# Editing a nanobody against a staphylococcal TIGR01741 family protein

The target is a TIGR01741 family protein from Staphylococcus, possibly one domain of it.

Target sequence: MTFEEKLSQMYNKIASEISGMIPVEWEQVFTIAYVTDQAGEVIFNYTKPGSDELNYYSDIPKDCNVSKDIFKNSWYKVYRMFEELRETFKEEELEPWTSCEFDFTRDGKLNVSFDYIDWVNSEFG

Starting nanobody, numbered sequentially: QVQLQESGGGLVQAGGSLRLSCKASGISLRFFVVTWYRQAPGKERELVALIFPAGTTYTVDSVKGRFTISRDNVQNTVYLEMNNLKPEDTAVYYCNAYLPTTRASYWGQGTQVTVSS

Computed backbone of the complex, before any changes:
């Protein structure tokens, strides 16, 4: 399996897991993951069909009547998938990224981009 | 027009406390990585603490346990709570807000913290 094929499989799994966390109709999902050697997090927001209004991932348990514990477990699984993605870069001797923009649509369009800011040692923040 | 405004600096005796605020207008800080830096006279600017959008934080070892960064998205403000202040904490403190998706970067004007012995 090539590196590119491995990435494609990982991207599909991440998109599937995030979309499974959204229990309502959605059109676009905008995700960003921050990962360092010490800590990290993932956020995602979505739009509903016919609207550009952002719906925040952190509001899903309240707005959609989803168990906070079930949601937190799924969120943690998604975060671990991004950690595994970053580890794959290290295994390929590539510079490990520090943030990942991961955006996708209901019809299957996917945009993934990486940033390499050293959050801890950068003058940029 | 985007502005970050630091406040809460001042003169304090060693062992004292201050709370710095970084309030934004013209943008929502909700999706930004926000970082406090400091610069003492004759020294390079250094990172003090940062906070990611979901609340994950990092604080440098020299201030760990004494400084706490937090965010209030309703007030559109990020705080730096500084306790047990030491003369070596004397510096101008700056906040920066950075959004990786657009590479937007905004700086405040700075607020002076002076810790007397």
């Amino acid at each position: 399996m090539t590196f590119e094929e491995k990435l494609s499989q990982m991207y599909n799994k991440i998109a599937s897991e995030i979309s499974g966390m959204i229990p309502v109709e959605w059109e676009q999902v905008f995700t960003i993951a921050y990962v360092t050697d010490q800590a990290g997090e993932v956020i995602f927001n979505y739009t509903k069909p016919g609207s550009d209004e952002l719906n925040y991932y952190s509001d899903i348990p309240k707005d959609c009547n989803v168990s906070k514990d079930i949601f937190k477990n799924s969120w943690y699984k998604v975060y671990r998938m991004f950690e595994e993605l970053r580890e794959t870069f290290k295994e390929e001797e590539l510079e490990p990224w520090t943030s990942c923009e991961f955006d996708f649509t209901r019809d299957g369009k996917l945009n993934v981009s990486f940033d390499y800011i050293d959050w801890v040692n950068s003058e940029f923040g | 027009q985007v502005q970050l405004q630091e406040s809460g600096g001042g003169l304090v005796q060693a062992g004292g406390s201050l709370r710095l605020s970084c309030k934004a207008s013209g943008i929502s800080l909700r999706f930004f990585v926000v970082t406090w830096y400091r610069q003492a006279p004759g020294k390079e600017r250094e990172l003090v603490a940062l906070i990611f959008p979901a609340g994950t934080t990092y604080t440098v070892d020299s201030v760990k346990g004494r400084f706490t960064i937090s965010r209030d998205n309703v007030q559109n403000t990020v705080y730096l709570e500084m306790n047990n202040l030491k003369p070596e904490d004397t510096a101008v403190y700056y906040c920066n807000a950075y959004l990786p998706t657009t590479r937007a970067s905004y700086w405040g004007q700075g607020t002076q913290v002076t810790v007397s012995s």

All structures here are computer-generated, and all binding effects are predicted from them rather than measured.

## F31H and A54S

In the binder's CDR1, F31 rests against target N45 and Y56. In CDR2, A54 touches target E41 and hydrogen-bonds to it through the backbone. With F31H and A54S, is predicted binding tightened or loosened?

Tightened, by the look of it, and this mutant becomes the current lead. In a shifted pose, H31 keeps target Y56 and hydrogen-bonds to S58 and D59, while S54 adds a side-chain bond to target E41 and touches W75. Binder R30 gains a salt bridge to target D59. Pairing polar groups probably helps, though neither edit can be credited alone.

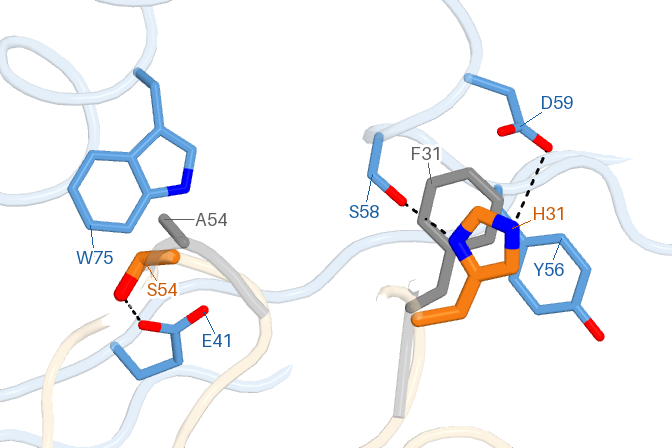
F31H and A54S (old side chains gray, overlaid on the new pose; new ones orange) with target E41, Y56, S58, D59 and W75 in blue. Here and below, any dashes link polar atoms that lie close in one sampled model; the description keeps to bonds found in a majority of the models.

## T56S

T56 in CDR2 only grazes target G40 and E41. Is the T56S mutant predicted to bind worse?

No, about equally. Serine grazes the same residues, so threonine's methyl group seems to contribute little. The current lead keeps T56.

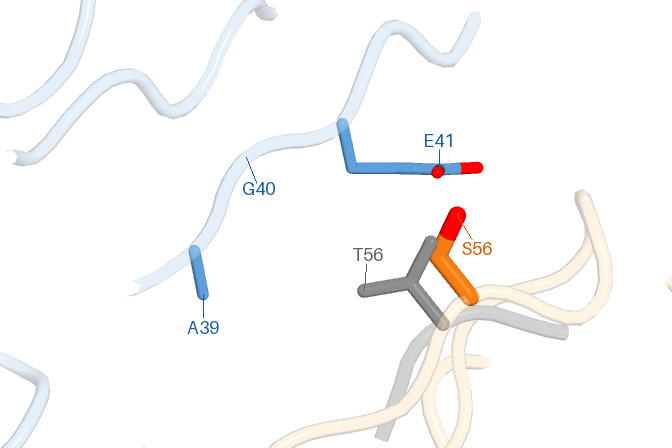
T56S beside target A39, G40 and E41.

## P100A

P100 in CDR3 sits against I32, Y34 and I43 on the target's strands. Is predicted binding better after P100A, or not?

Not. It's far worse. Of those contacts, alanine retains only Y34, suggesting that the proline ring covers a hydrophobic patch that a methyl group cannot. Its rigidity may also matter.

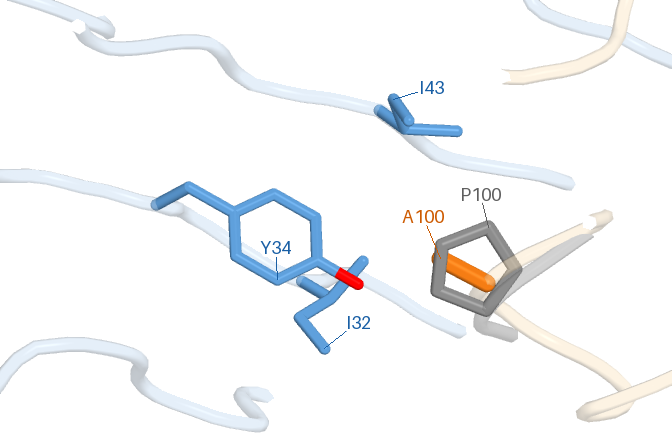
P100A with target I32, Y34 and I43.

## P53F and Y98R

P53 in CDR2 touches target E41, I43 and Y57, and Y98 in CDR3 lies against target F124 and G125. With P53F and Y98R, is modelled binding tightened or loosened?

Loosened greatly, it appears, and no reliable pose emerges. Phenylalanine may crowd the proline's site, or arginine may bring an unwelcome charge; the effects cannot be separated.

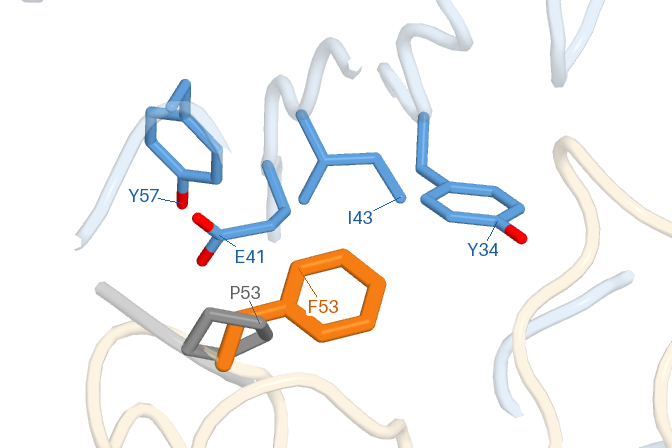
P53F with target Y34, E41, I43 and Y57.

## R30K and S54K

R30 in CDR1 forms a salt bridge with target D59, while binder S54 hydrogen-bonds to target E41 and touches W75. Is the mutant with R30K and S54K expected to bind worse?

Yes, far worse. K30 preserves the salt bridge, but K54 lies against target E41 and W75 without serine's hydrogen bonds. That points tentatively to S54K, although binder H31 also loses its bond to target S58.

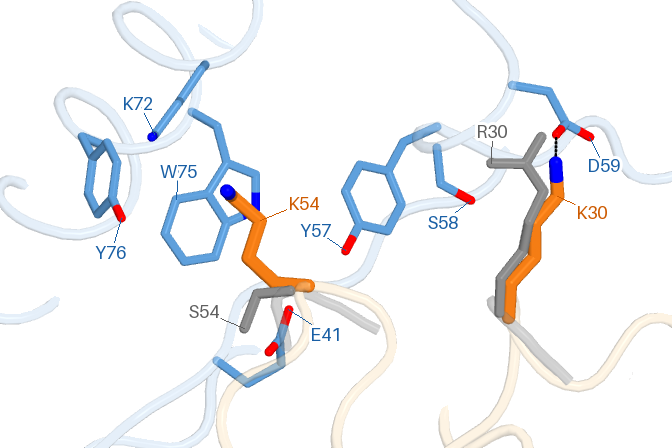
S54K and R30K with target E41, S58, D59 and W75.

## H31L

Binder H31 touches target Y56 and hydrogen-bonds to S58 and D59. Is computed binding better after H31L, or not?

It's much worse, and the nanobody cannot be placed with confidence. Leucine's side chain has no way to make those hydrogen bonds, a plausible cause.

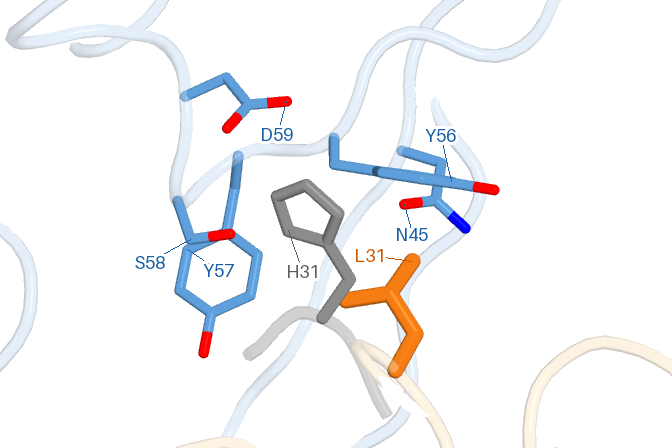
H31L near target Y56, S58 and D59.

## Y98F

Binder Y98 leans on target F124 and G125. With Y98F, which removes its hydroxyl, is predicted binding tightened or loosened?

Seemingly neither. Phenylalanine keeps the same partners, so the hydroxyl looks dispensable. The current lead retains Y98.

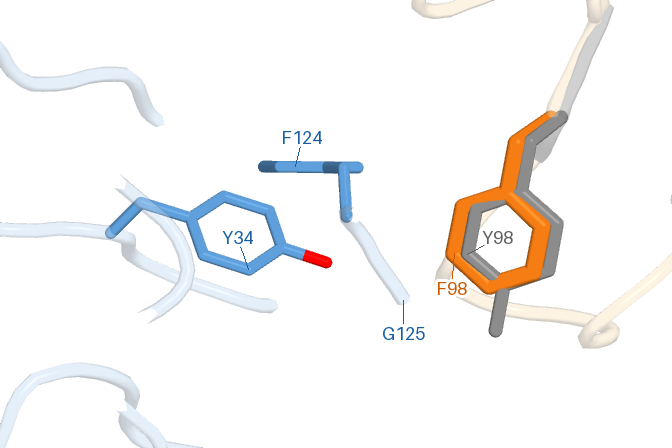
Y98F with target Y34, F124 and G125.

## H31E and Y98R

Binder H31 bonds to target S58 and D59, and binder Y98 contacts target F124 and G125. Is the mutant with H31E and Y98R predicted to bind worse?

Yes, much worse, with no dependable pose. Glutamate could be repelled by target D59, but the arginine may contribute too.

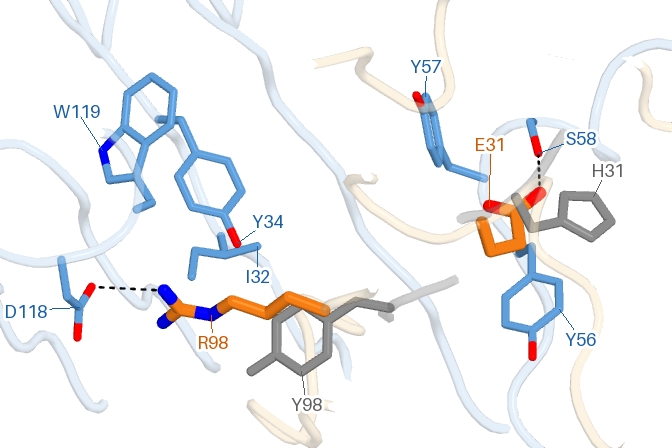
H31E and Y98R with target Y34, Y56, S58 and W119.

## F52L

F52 in CDR2 nestles among target Y34, E41, W119 and F124. Is modelled binding better after F52L, or not?

Not. It's worse. Leucine keeps target E41 and W119 but loses Y34 and F124, and the salt bridge from framework R45 to target E123 disappears. A broad ring probably spans this aromatic cluster better.

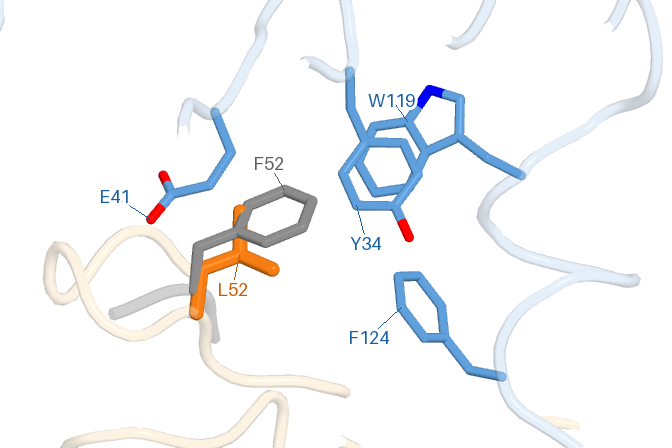
F52L among target Y34, E41, W119 and F124.

## H31E and F52R

Binder H31 bonds to target S58 and D59, while binder F52 occupies that aromatic cluster. With H31E and F52R, is predicted binding tightened or loosened?

Sharply loosened, by the look of it. The pose shifts: E31 hydrogen-bonds to target N45, Y57 and S58, and R52 to the backbone of target W119, S122 and F124. These bonds apparently fail to repay the losses, which include the phenyl ring's packing and binder R30's salt bridge to target D59.

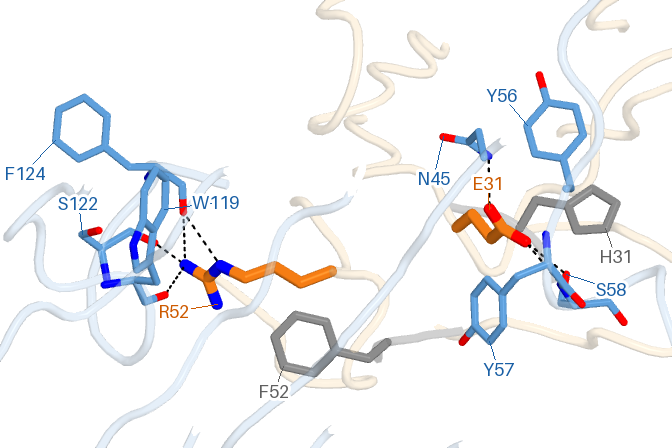
H31E and F52R with target N45, Y57, S58, W119, S122 and F124.

## F52H and Y58W

Binder F52 contacts target Y34, E41, W119 and F124; farther along CDR2, Y58 touches target V120. Is the mutant with F52H and Y58W expected to bind worse?

Yes, far worse, and its placement is uncertain. Histidine may be too polar for the cluster, or tryptophan too bulky for its site.

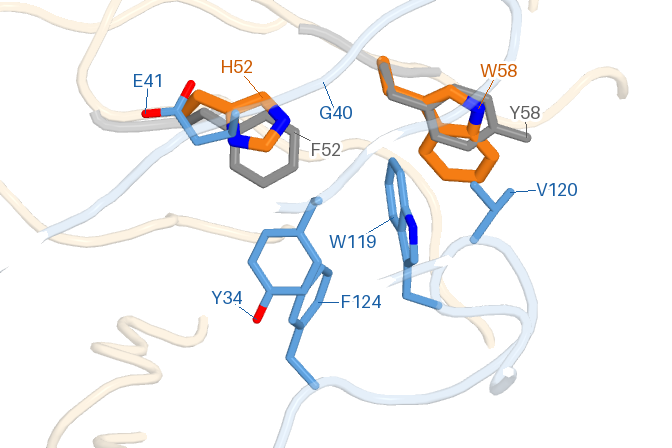
F52H and Y58W, overlaid on the earlier design's pose, with target Y34, W119, V120 and F124.

## H31I

Binder H31 combines packing against target Y56 with hydrogen bonds to S58 and D59. Is computed binding better after H31I, or not?

It's worse. Isoleucine still touches target Y56 but loses the hydrogen bonds. Together with H31L, this suggests that hydrophobic contact alone is a poor substitute here.

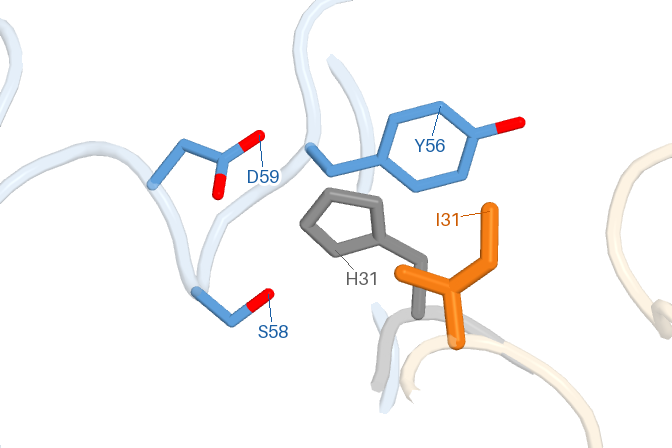
H31I beside target Y56, S58 and D59.

## H31N and P100W

Binder H31 bonds to target S58 and D59, and binder P100 covers target I32, Y34 and I43. With H31N and P100W, is modelled binding tightened or loosened?

Greatly loosened, it seems, leaving no trustworthy pose. Tryptophan may not fit against the strands, and asparagine may not reach histidine's partners.

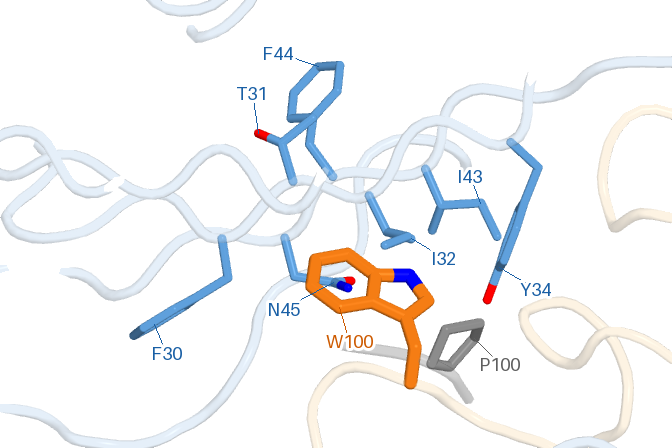
P100W with target I32, Y34, I43 and N45.

## Y58V and T102L

Binder Y58 touches target V120, while T102 in CDR3 just brushes target L54. Is the mutant with Y58V and T102L predicted to bind worse?

No, about equally. V58 meets target W119 instead, and L102 settles against target L54. Both positions may be tolerant, or the effects may cancel. Neither edit is kept.

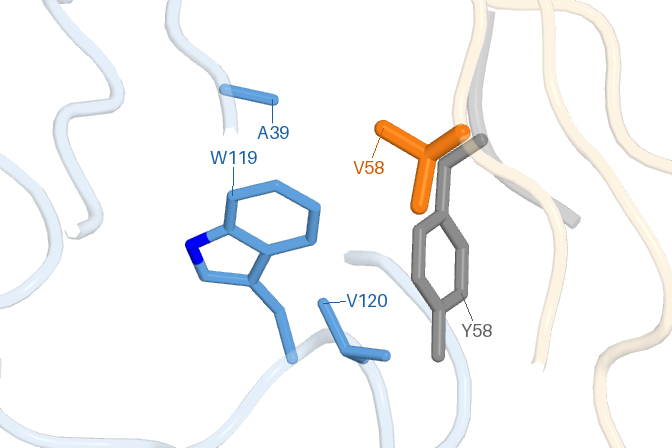
Y58V with target A39, W119 and V120.

## Y98Q

Binder Y98 rests on target F124 and G125. Is predicted binding better after Y98Q, or not?

Not better; essentially unchanged, so Y98 stays. Glutamine makes no lasting target contact, while binder T101 picks up target I32 and I43. Either the ring contributes little or the new packing compensates.

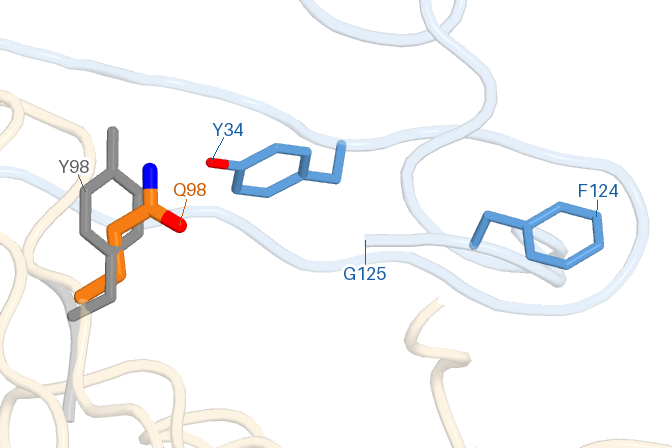
Y98Q near target Y34, F124 and G125.

## Y98R and L99S

In CDR3, Y98 contacts target F124 and G125, and L99 lies against target Y56. With Y98R and L99S, is computed binding tightened or loosened?

Loosened a great deal, apparently. Neither new residue holds a steady contact, the pose shifts, and binder H31 loses its bonds to target S58 and D59. Every mutant containing Y98R fares badly, which makes arginine suspect, though it is never tested alone.

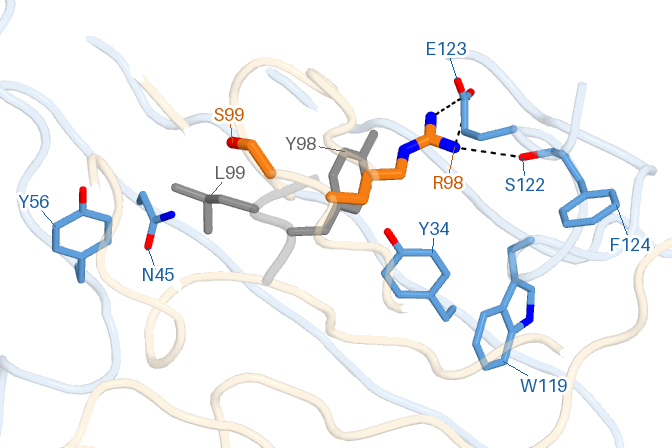
Y98R and L99S with target Y34, Y56, W119 and F124.

## L99N

Binder L99 presses against Y56 in a target loop. Is the L99N mutant expected to bind worse?

No, better, and it becomes the current lead. Asparagine, similar in size but polar, hydrogen-bonds to target Y56. Binder S54 gains a backbone bond to target Y57 and binder T101 reaches target L54, although binder H31 loses its bond to target S58. An amide probably suits the tyrosine's polar side, with the nearby adjustments perhaps helping.

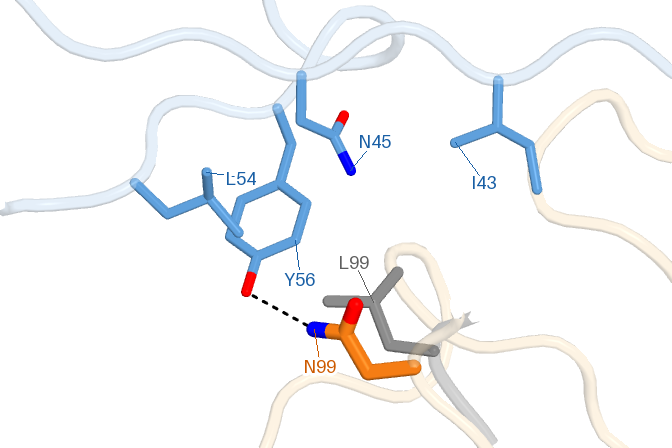
L99N with target I43, N45, L54 and Y56.

## V33I

V33 in CDR1 touches target F124. Is modelled binding better after V33I, or not?

Not better; about the same, so V33 stays. Isoleucine additionally reaches target Y34 and I43, but binder Y37 and F52 lose their contacts with target F124, which may offset the gain.

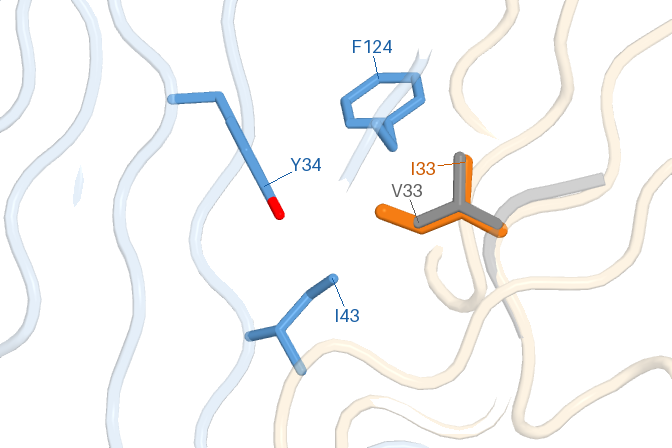
V33I with target Y34, I43 and F124.

## The final design and what this target wants

The best design carries F31H, A54S and L99N. It has a confidently modelled interface and is predicted to bind far better than the starting nanobody.

Final sequence: QVQLQESGGGLVQAGGSLRLSCKASGISLRHFVVTWYRQAPGKERELVALIFPSGTTYTVDSVKGRFTISRDNVQNTVYLEMNNLKPEDTAVYYCNAYNPTTRASYWGQGTQVTVSS

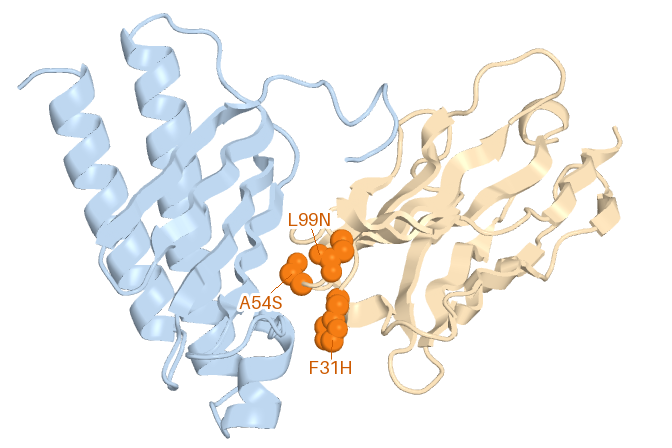
The final complex, with the target pale blue, the binder pale orange and the F31H, A54S and L99N side chains as orange spheres.

The predictions favor well-placed polar side chains on the binder: histidine at 31 beside target D59, asparagine at 99 for target Y56, and probably serine at 54 for target E41. Binder R30, R45 and R103 form salt bridges with target D59, E123 and E101, respectively.

On the hydrophobic surfaces, they favor keeping binder F52 against target Y34 and F124, and compact P100 against target I32 and I43. Binder positions 33, 56 and 98 tolerate the single edits tried, without benefit.

They disfavor aliphatic residues at binder position 31, leucine at 52 and alanine at 100. On the weaker evidence of paired edits, they also argue against glutamate at 31, positive charge at 52, 54 or 98, and large aromatics in place of P53 or P100.